The starting design was a 68-residue minibinder that laid two helices and their connecting loop against a helical face of its target, 4a-hydroxytetrahydrobiopterin dehydratase from Alphaproteobacteria. All structures here were modeled, so every effect on binding is a prediction rather than a measurement.

Target sequence: MESGSSSVLPPGWSGDERRIAKIFTFASFPQAIAFMVEVAFFCEAANHHPDWTNTYRRVSVELTTHDAGRVTEKDLRLARHMDEVHGRLTGR

Starting binder sequence: MSARERFVERAARRFKKAYIQNQLTEKDLREAILIFLRKRAALEGWSEKKVEELFREIVKRTKELLAS

Computed backbone of the complex, before any changes:
Amino acid sequence: MESGSSSVLPPGWSGDERRIAKIFTFASFPQAIAFMVEVAFFCEAANHHPDWTNTYRRVSVELTTHDAGRVTEKDLRLARHMDEVHGRLTGR
Amino acid sequence: MSARERFVERAARRFKKAYIQNQLTEKDLREAILIFLRKRAALEGWSEKKVEELFREIVKRTKELLAS
């Protein structure tokens, strides 16, 4: 298996091999809340949770796997899920 | 507990948490629940009637959990 230390940033995410981040913007505050609730179902099923903060129509997200001290496939799967949910809610 | 009852309970617990953590108004809570349900309805093929029923159930259960 190839060493996974290279660029693993999903499109639209910032950061490095230790931590990735993205700010999601929504058309309304309730839409931002609905996004977080939908993602929370996935987080429970995956047993993996983001460090995130909601400010009005924005959700600021940071992902890392604390036990590993780095970004892992769990973080990348959650990032893809968040991008999917955001796209469905915003029509992009 | 049925699959429907389990879904309602899990959603209500999440909306209770969001309500407390984000200091939602009741109006924002109801709107967020509806947005969530309409997204799921598009994926699951739910009728408008089912969406309305789940909306009432989740709102009711969320309020019950907030009062306890």

On the binder's first helix, Phe7, Arg10 and Ala11 gathered around target Phe41, while Arg10 and Arg14 formed salt bridges with target Glu44. Binder Phe15, Ala18, Asn22 and the loop residue Leu24 covered a hydrophobic strip made of target Phe29, Ile33 and Val37.

On the second helix, binder Asp28, Glu31, Ala32 and Ile35 surrounded target Pro30, and binder Phe36 lay against target Val37, Glu38 and Phe41. Farther along, binder Lys39 and Arg40 paired with target Glu38, and binder Leu43 rested on target Arg88.

## Mutant 1

Arginine in place of Leu24, together with isoleucine in place of Arg40, was predicted to diminish binding greatly relative to the starting design. That design remained the template, meaning the best binder so far and the basis for the next mutant.

No reliable bound arrangement emerged. Leucine had covered target Phe29 and Ile33, and arginine had paired with target Glu38, so either adding charge at a hydrophobic patch or removing a salt bridge could have been responsible.

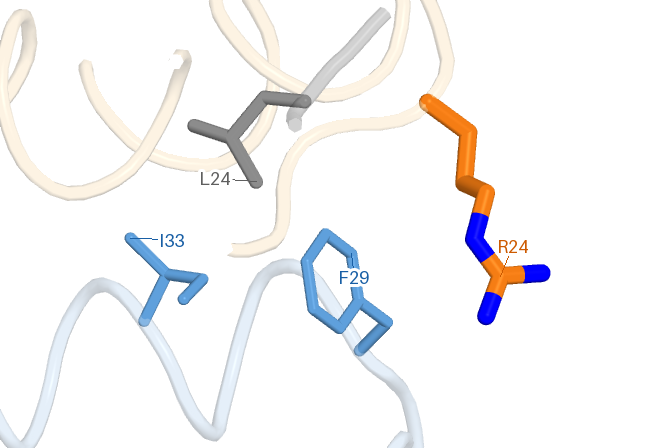
Arginine in place of binder Leu24 near target Phe29 and Ile33, with the old side chain gray, the new one orange and target residues blue. Throughout, dashed lines are the polar contacts of just the one model drawn; only those that persist from model to model count as bonds in the text.

## Mutant 2

With glutamine in place of Glu31 and phenylalanine in place of Lys39, the binder was far inferior by the score. In the template's second helix, glutamate touched target Pro30, while lysine reached target Glu38, Arg88 and Leu89. Phenylalanine could not preserve the salt bridge to Glu38, but the mutant could not be placed with confidence, and neither mutation could be singled out.

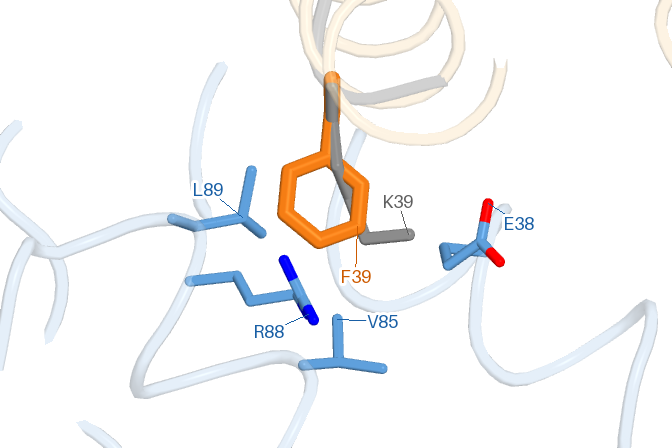
Phenylalanine in place of binder Lys39, overlaid on the template's pose beside target Glu38, Val85, Arg88 and Leu89.

## Mutant 3

Valine in place of Asp28 was computed to be strongly unfavorable. From this position early in the second helix, valine kept aspartate's contact with target Pro30 and added Phe29, but distant binder Phe7 lost target Phe41. Valine's branched side chain suits helices poorly and may have altered how the binder sat.

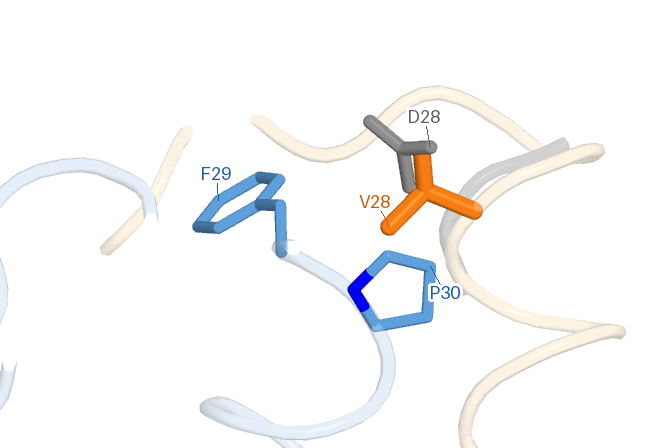
Valine in place of binder Asp28, with target Phe29 and Pro30.

## Mutant 4

Tryptophan in place of Arg10, on the first helix, was expected to hurt considerably. The large ring touched target Ala40, Phe41 and Glu44, but arginine's salt bridge to Glu44 vanished, and binder Leu24 lost target Ile33. The broader local packing apparently did not repay those losses.

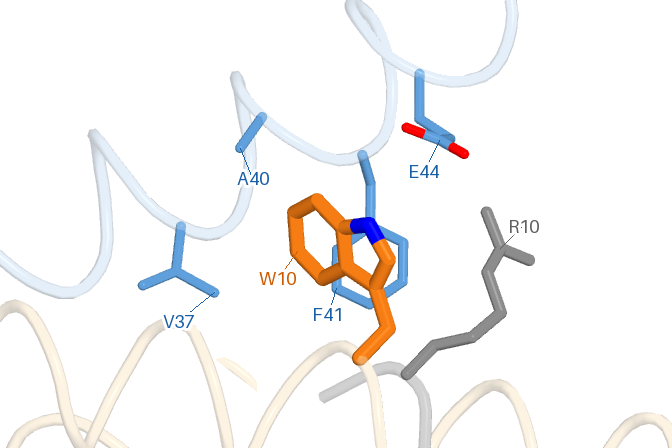
Tryptophan in place of binder Arg10, with target Val37, Ala40, Phe41 and Glu44.

## Mutant 5

Arginine in place of Lys39 was predicted to boost binding greatly, and this mutant became the template. Its contacts did not explain the gain: lysine had touched target Glu38, Arg88 and Leu89, with a salt bridge to Glu38, whereas arginine in this model touched only Leu89. Arginine does retain the positive charge while offering longer reach and a broad, flat end.

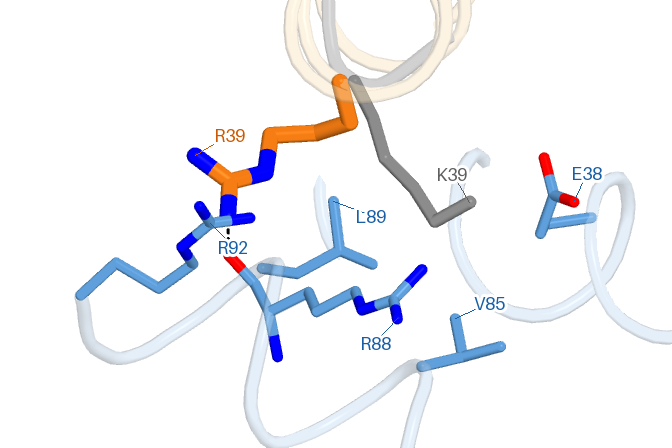
Arginine in place of binder Lys39, with target Glu38, Val85, Arg88, Leu89 and Arg92.

## Mutant 6

Alanine in place of Asn22 made the design more likely to bind, by the model, and was carried forward. Near the end of the first helix, asparagine had touched target Phe29 and Ile33; alanine kept only Phe29. Removing a polar amide from a hydrophobic surface may have mattered more than the lost contact.

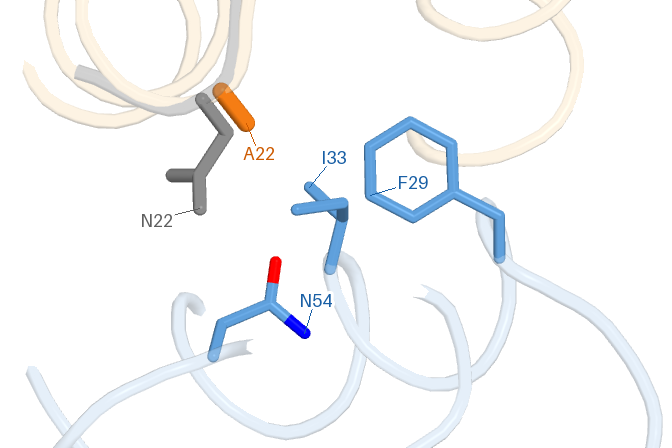
Alanine in place of binder Asn22, with target Phe29, Ile33 and Asn54.

## Mutant 7

Isoleucine in place of Glu31 was computed to be highly unfavorable. Glutamate had rested against target Pro30, and the mutant had no dependable placement from which to read a cause. The result suggested that a nonpolar neighbor on the target was not reason enough to make this second-helix position hydrophobic.

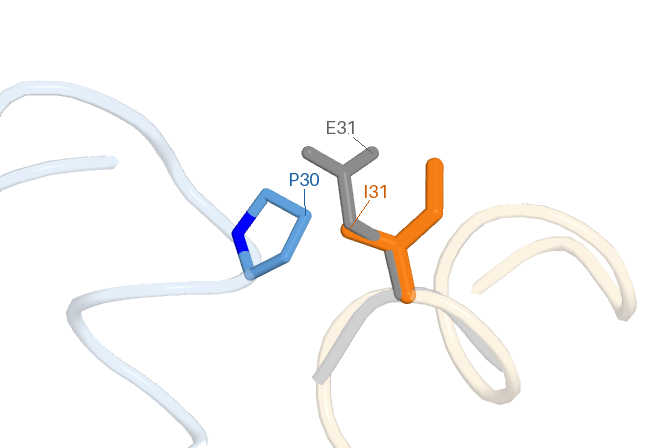
Isoleucine in place of binder Glu31, overlaid on the template's pose beside target Pro30.

## Mutant 8

Tyrosine in place of Phe36 was predicted to diminish binding sharply. The ring still met target Val37, Glu38 and Phe41, but binder Phe7 and Ala11 both lost target Phe41. Binder Arg40 also lost its salt bridge to target Glu38, and binder Arg39 came near the like charge of target Arg88. Accommodating one hydroxyl at the center of the interface seemed to disturb both helices.

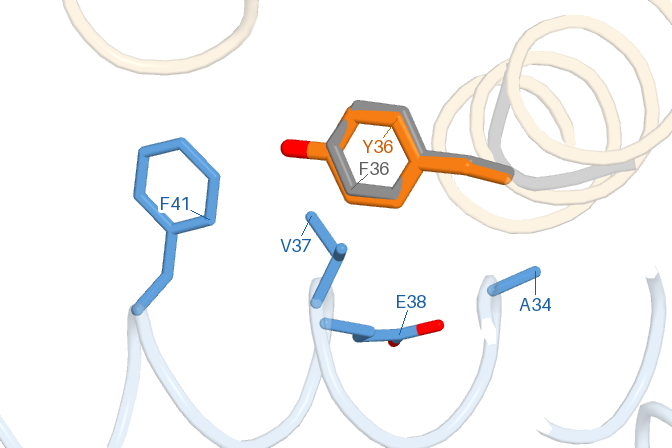
Tyrosine in place of binder Phe36, with target Ala34, Val37, Glu38 and Phe41.

## Mutant 9

Aspartate in place of Ala32 and arginine in place of Leu43 left the design much less likely to bind, by the model. Alanine had fitted against target Pro30 and Ile33, and leucine against target Arg88. The mutant's position was uncertain, but burying an acid at the first site or bringing positive charges together at the second could each have been costly.

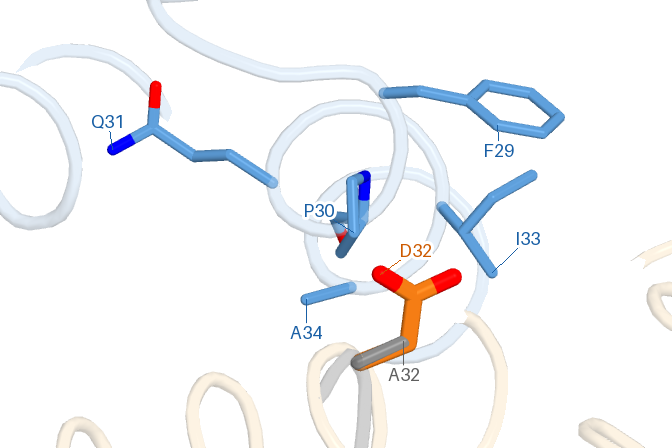
Aspartate in place of binder Ala32, overlaid on the template's pose beside target Phe29, Pro30, Gln31, Ile33 and Ala34.

## Mutant 10

Leucine in place of Arg14, combined with tyrosine in place of Arg39, was expected to help, and both mutations entered the template. Leucine kept arginine's contacts with target Val37, Ala40 and Phe41 but gave up the salt bridge to Glu44. In the outgoing template's model, binder Arg39 had reached target Glu38, Val85, Arg88 and Leu89; tyrosine kept these neighbors without the salt bridge to Glu38.

Meanwhile, binder Arg10 gained packing against target Glu44, and binder Arg40 against target Glu38 and Phe41. A closer fit may have outweighed the lost charge pairs, though neither mutation could be credited alone.

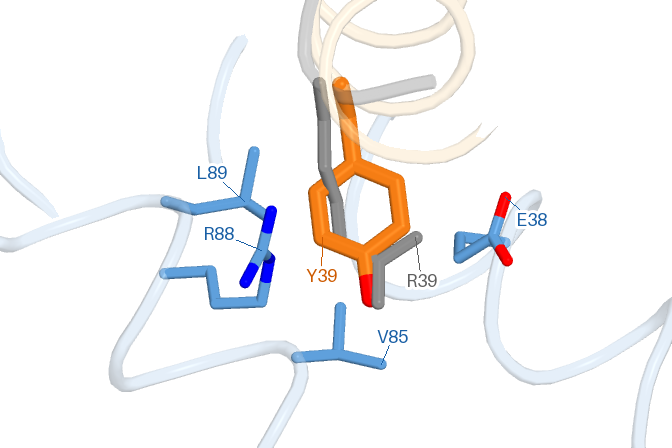
Tyrosine in place of binder Arg39, with target Glu38, Val85, Arg88 and Leu89.

## Mutant 11

Aspartate in place of Leu14 was expected to hurt severely. Leucine had covered target Val37, Ala40 and Phe41, and the mutant yielded no trustworthy complex. A short acidic side chain probably put its charge too close to both this nonpolar patch and target Glu44.

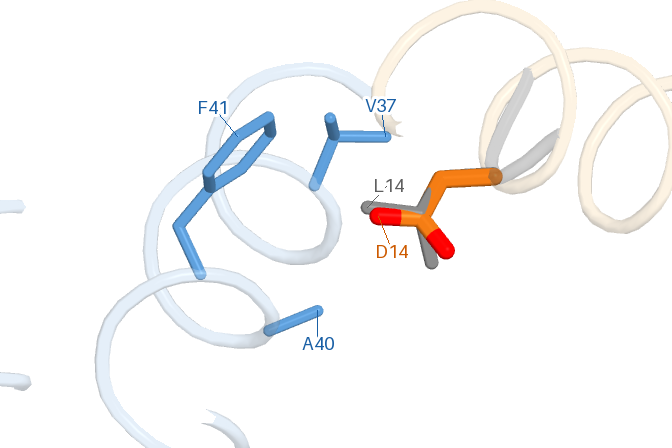
Aspartate in place of binder Leu14, overlaid on the template's pose beside target Val37, Ala40 and Phe41.

## Mutant 12

Lysine in place of Leu43 was computed to be roughly neutral and was not adopted. Leucine had leaned on target Arg88, whereas lysine only grazed target Glu38 and Arg88. Close packing at this end of the second helix therefore appeared to contribute little.

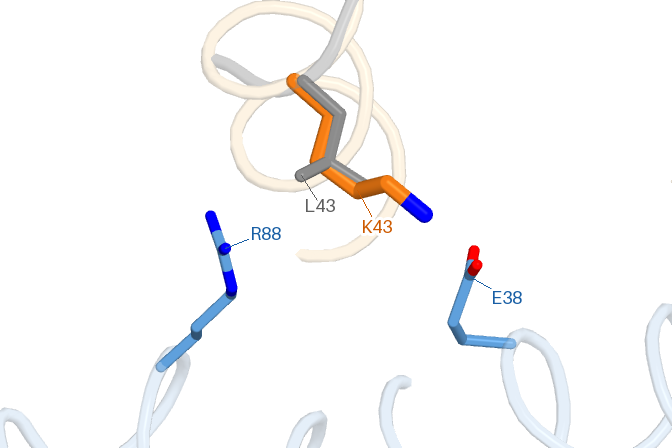
Lysine in place of binder Leu43, with target Glu38 and Arg88.

## Mutant 13

With valine in place of Ala22, the mutant was about equal by the score, so alanine stayed. Both side chains touched target Phe29, although with valine, binder Arg10 and Arg40 lost their packing against target Glu44 and Phe41, respectively. The site seemed to accept either small nonpolar residue.

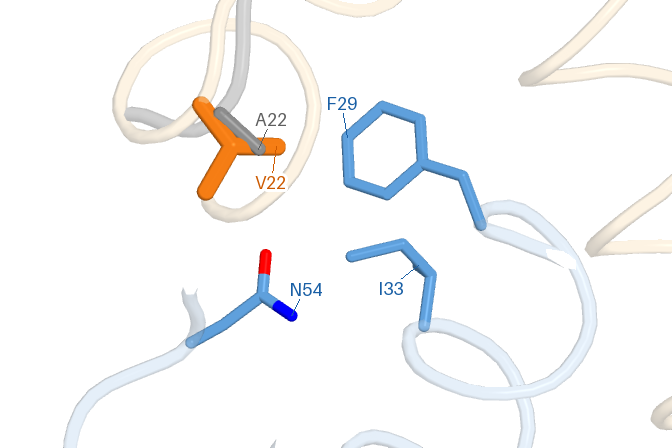
Valine in place of binder Ala22, with target Phe29, Ile33 and Asn54.

## Mutant 14

Valine in place of Phe15 and isoleucine in place of Ala32 gave a design that was inferior by the score. Phenylalanine had covered target Ile33 and Val37, but valine scarcely reached Val37. Isoleucine kept target Pro30 and Ile33 and added Ala34, while binder Leu24 lost target Ile33 and binder Asp28 lost target Pro30. Bulk added to one helix apparently could not replace bulk removed from the other.

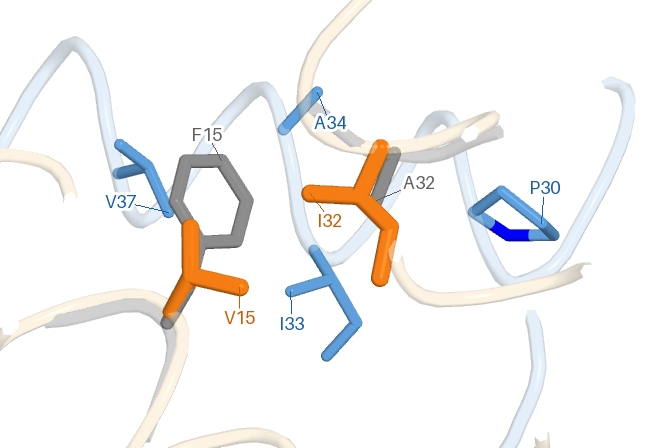
Isoleucine in place of binder Ala32 and valine in place of binder Phe15, with target Pro30, Ile33, Ala34 and Val37.

## Mutant 15

Leucine in place of Ala18, along with phenylalanine in place of Ala32, was predicted to diminish binding greatly. Binder Ala18 had only brushed target Ile33 in the template, while binder Ala32 sat against target Pro30 and Ile33. No convincing bound arrangement was found, perhaps because one or both larger side chains crowded the interface.

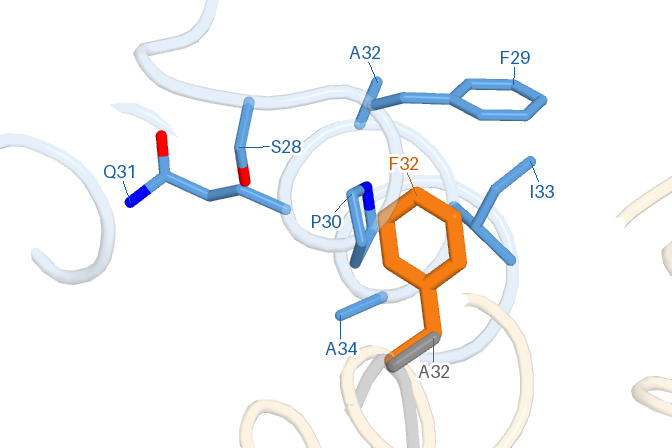
Phenylalanine in place of binder Ala32, overlaid on the template's pose beside target Ser28 through Ala34.

## Mutant 16

Glutamine in place of Leu14 left the design about as likely to bind, by the model, and leucine was retained. Glutamine kept target Val37 and Ala40 and traded Phe41 for a hydrogen bond to Glu44. Binder Asp28 gained target Phe29, while binder Arg10 and Arg40 lost packing against target Glu44 and Phe41, respectively. These gains and losses seemed to cancel.

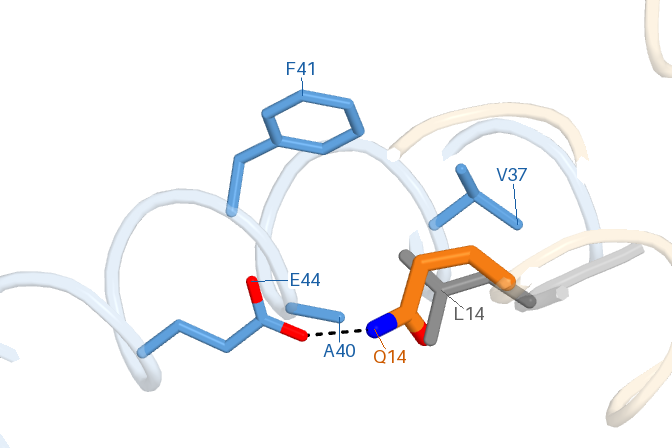
Glutamine in place of binder Leu14, with target Val37, Ala40, Phe41 and Glu44.

## Mutant 17

Histidine in place of Asp28, paired with arginine in place of Ile35, was computed to be very unfavorable. Histidine still touched target Pro30, but where isoleucine had spanned target Pro30, Gln31 and Ala34, arginine met only Gln31. Binder Phe15 also lost target Ile33, and binder Tyr39 lost target Leu89. Reduced hydrophobic packing was a plausible cause, though each mutation's share was unknown.

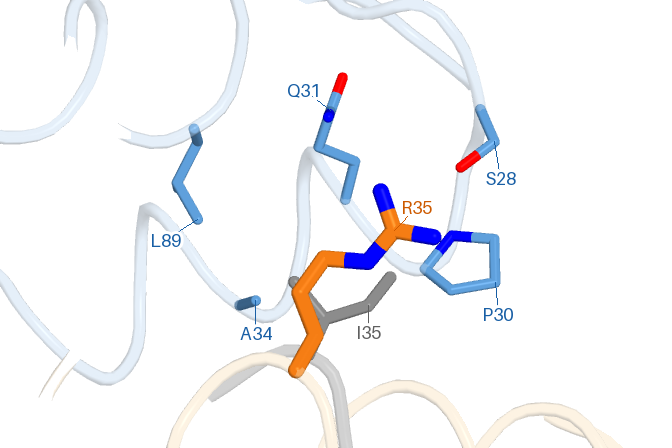
Arginine in place of binder Ile35, with target Ser28, Pro30, Gln31, Ala34 and Leu89.

## The resulting design

The best design was mutant 10, which carried leucine in place of Arg14, alanine in place of Asn22 and tyrosine in place of the original Lys39. It was far superior to the start by the score, and its interface was modeled with confidence.

Final binder sequence: MSARERFVERAARLFKKAYIQAQLTEKDLREAILIFLRYRAALEGWSEKKVEELFREIVKRTKELLAS

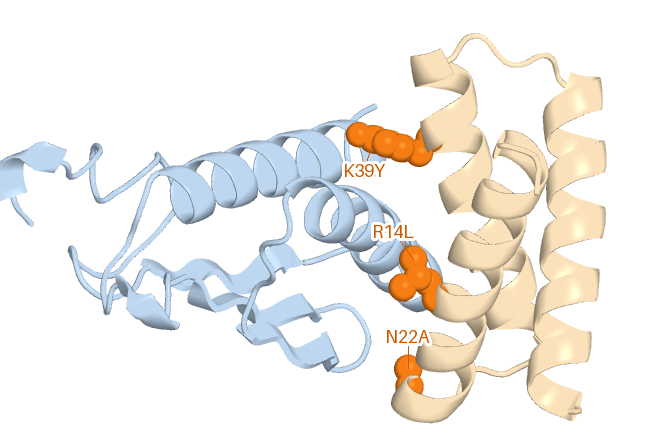
The final complex, with the target pale blue, the binder pale orange and side chains that differ from the start as orange spheres.

For this target, the predictions favored a hydrophobic center, with binder Phe15, Leu24, Ala32, Ile35 and Phe36 covering the helical face from target Phe29 to Phe41. Beside it, they favored keeping binder Arg10 and Arg40 near target Glu44 and Glu38. Binder position 22 suited a small nonpolar residue, and position 14 accepted leucine or glutamine. At position 39, arginine surpassed lysine, and tyrosine served well in combination with Leu14. Position 43 tolerated lysine as well as leucine.

The predictions argued against a hydroxyl on binder Phe36, aspartate at position 14, tryptophan at position 10, and branched hydrophobic residues in place of Asp28 or Glu31. They also favored keeping position 32 small and uncharged, although that evidence, like the evidence for positions 15, 24, 35 and 40, came only from paired mutations.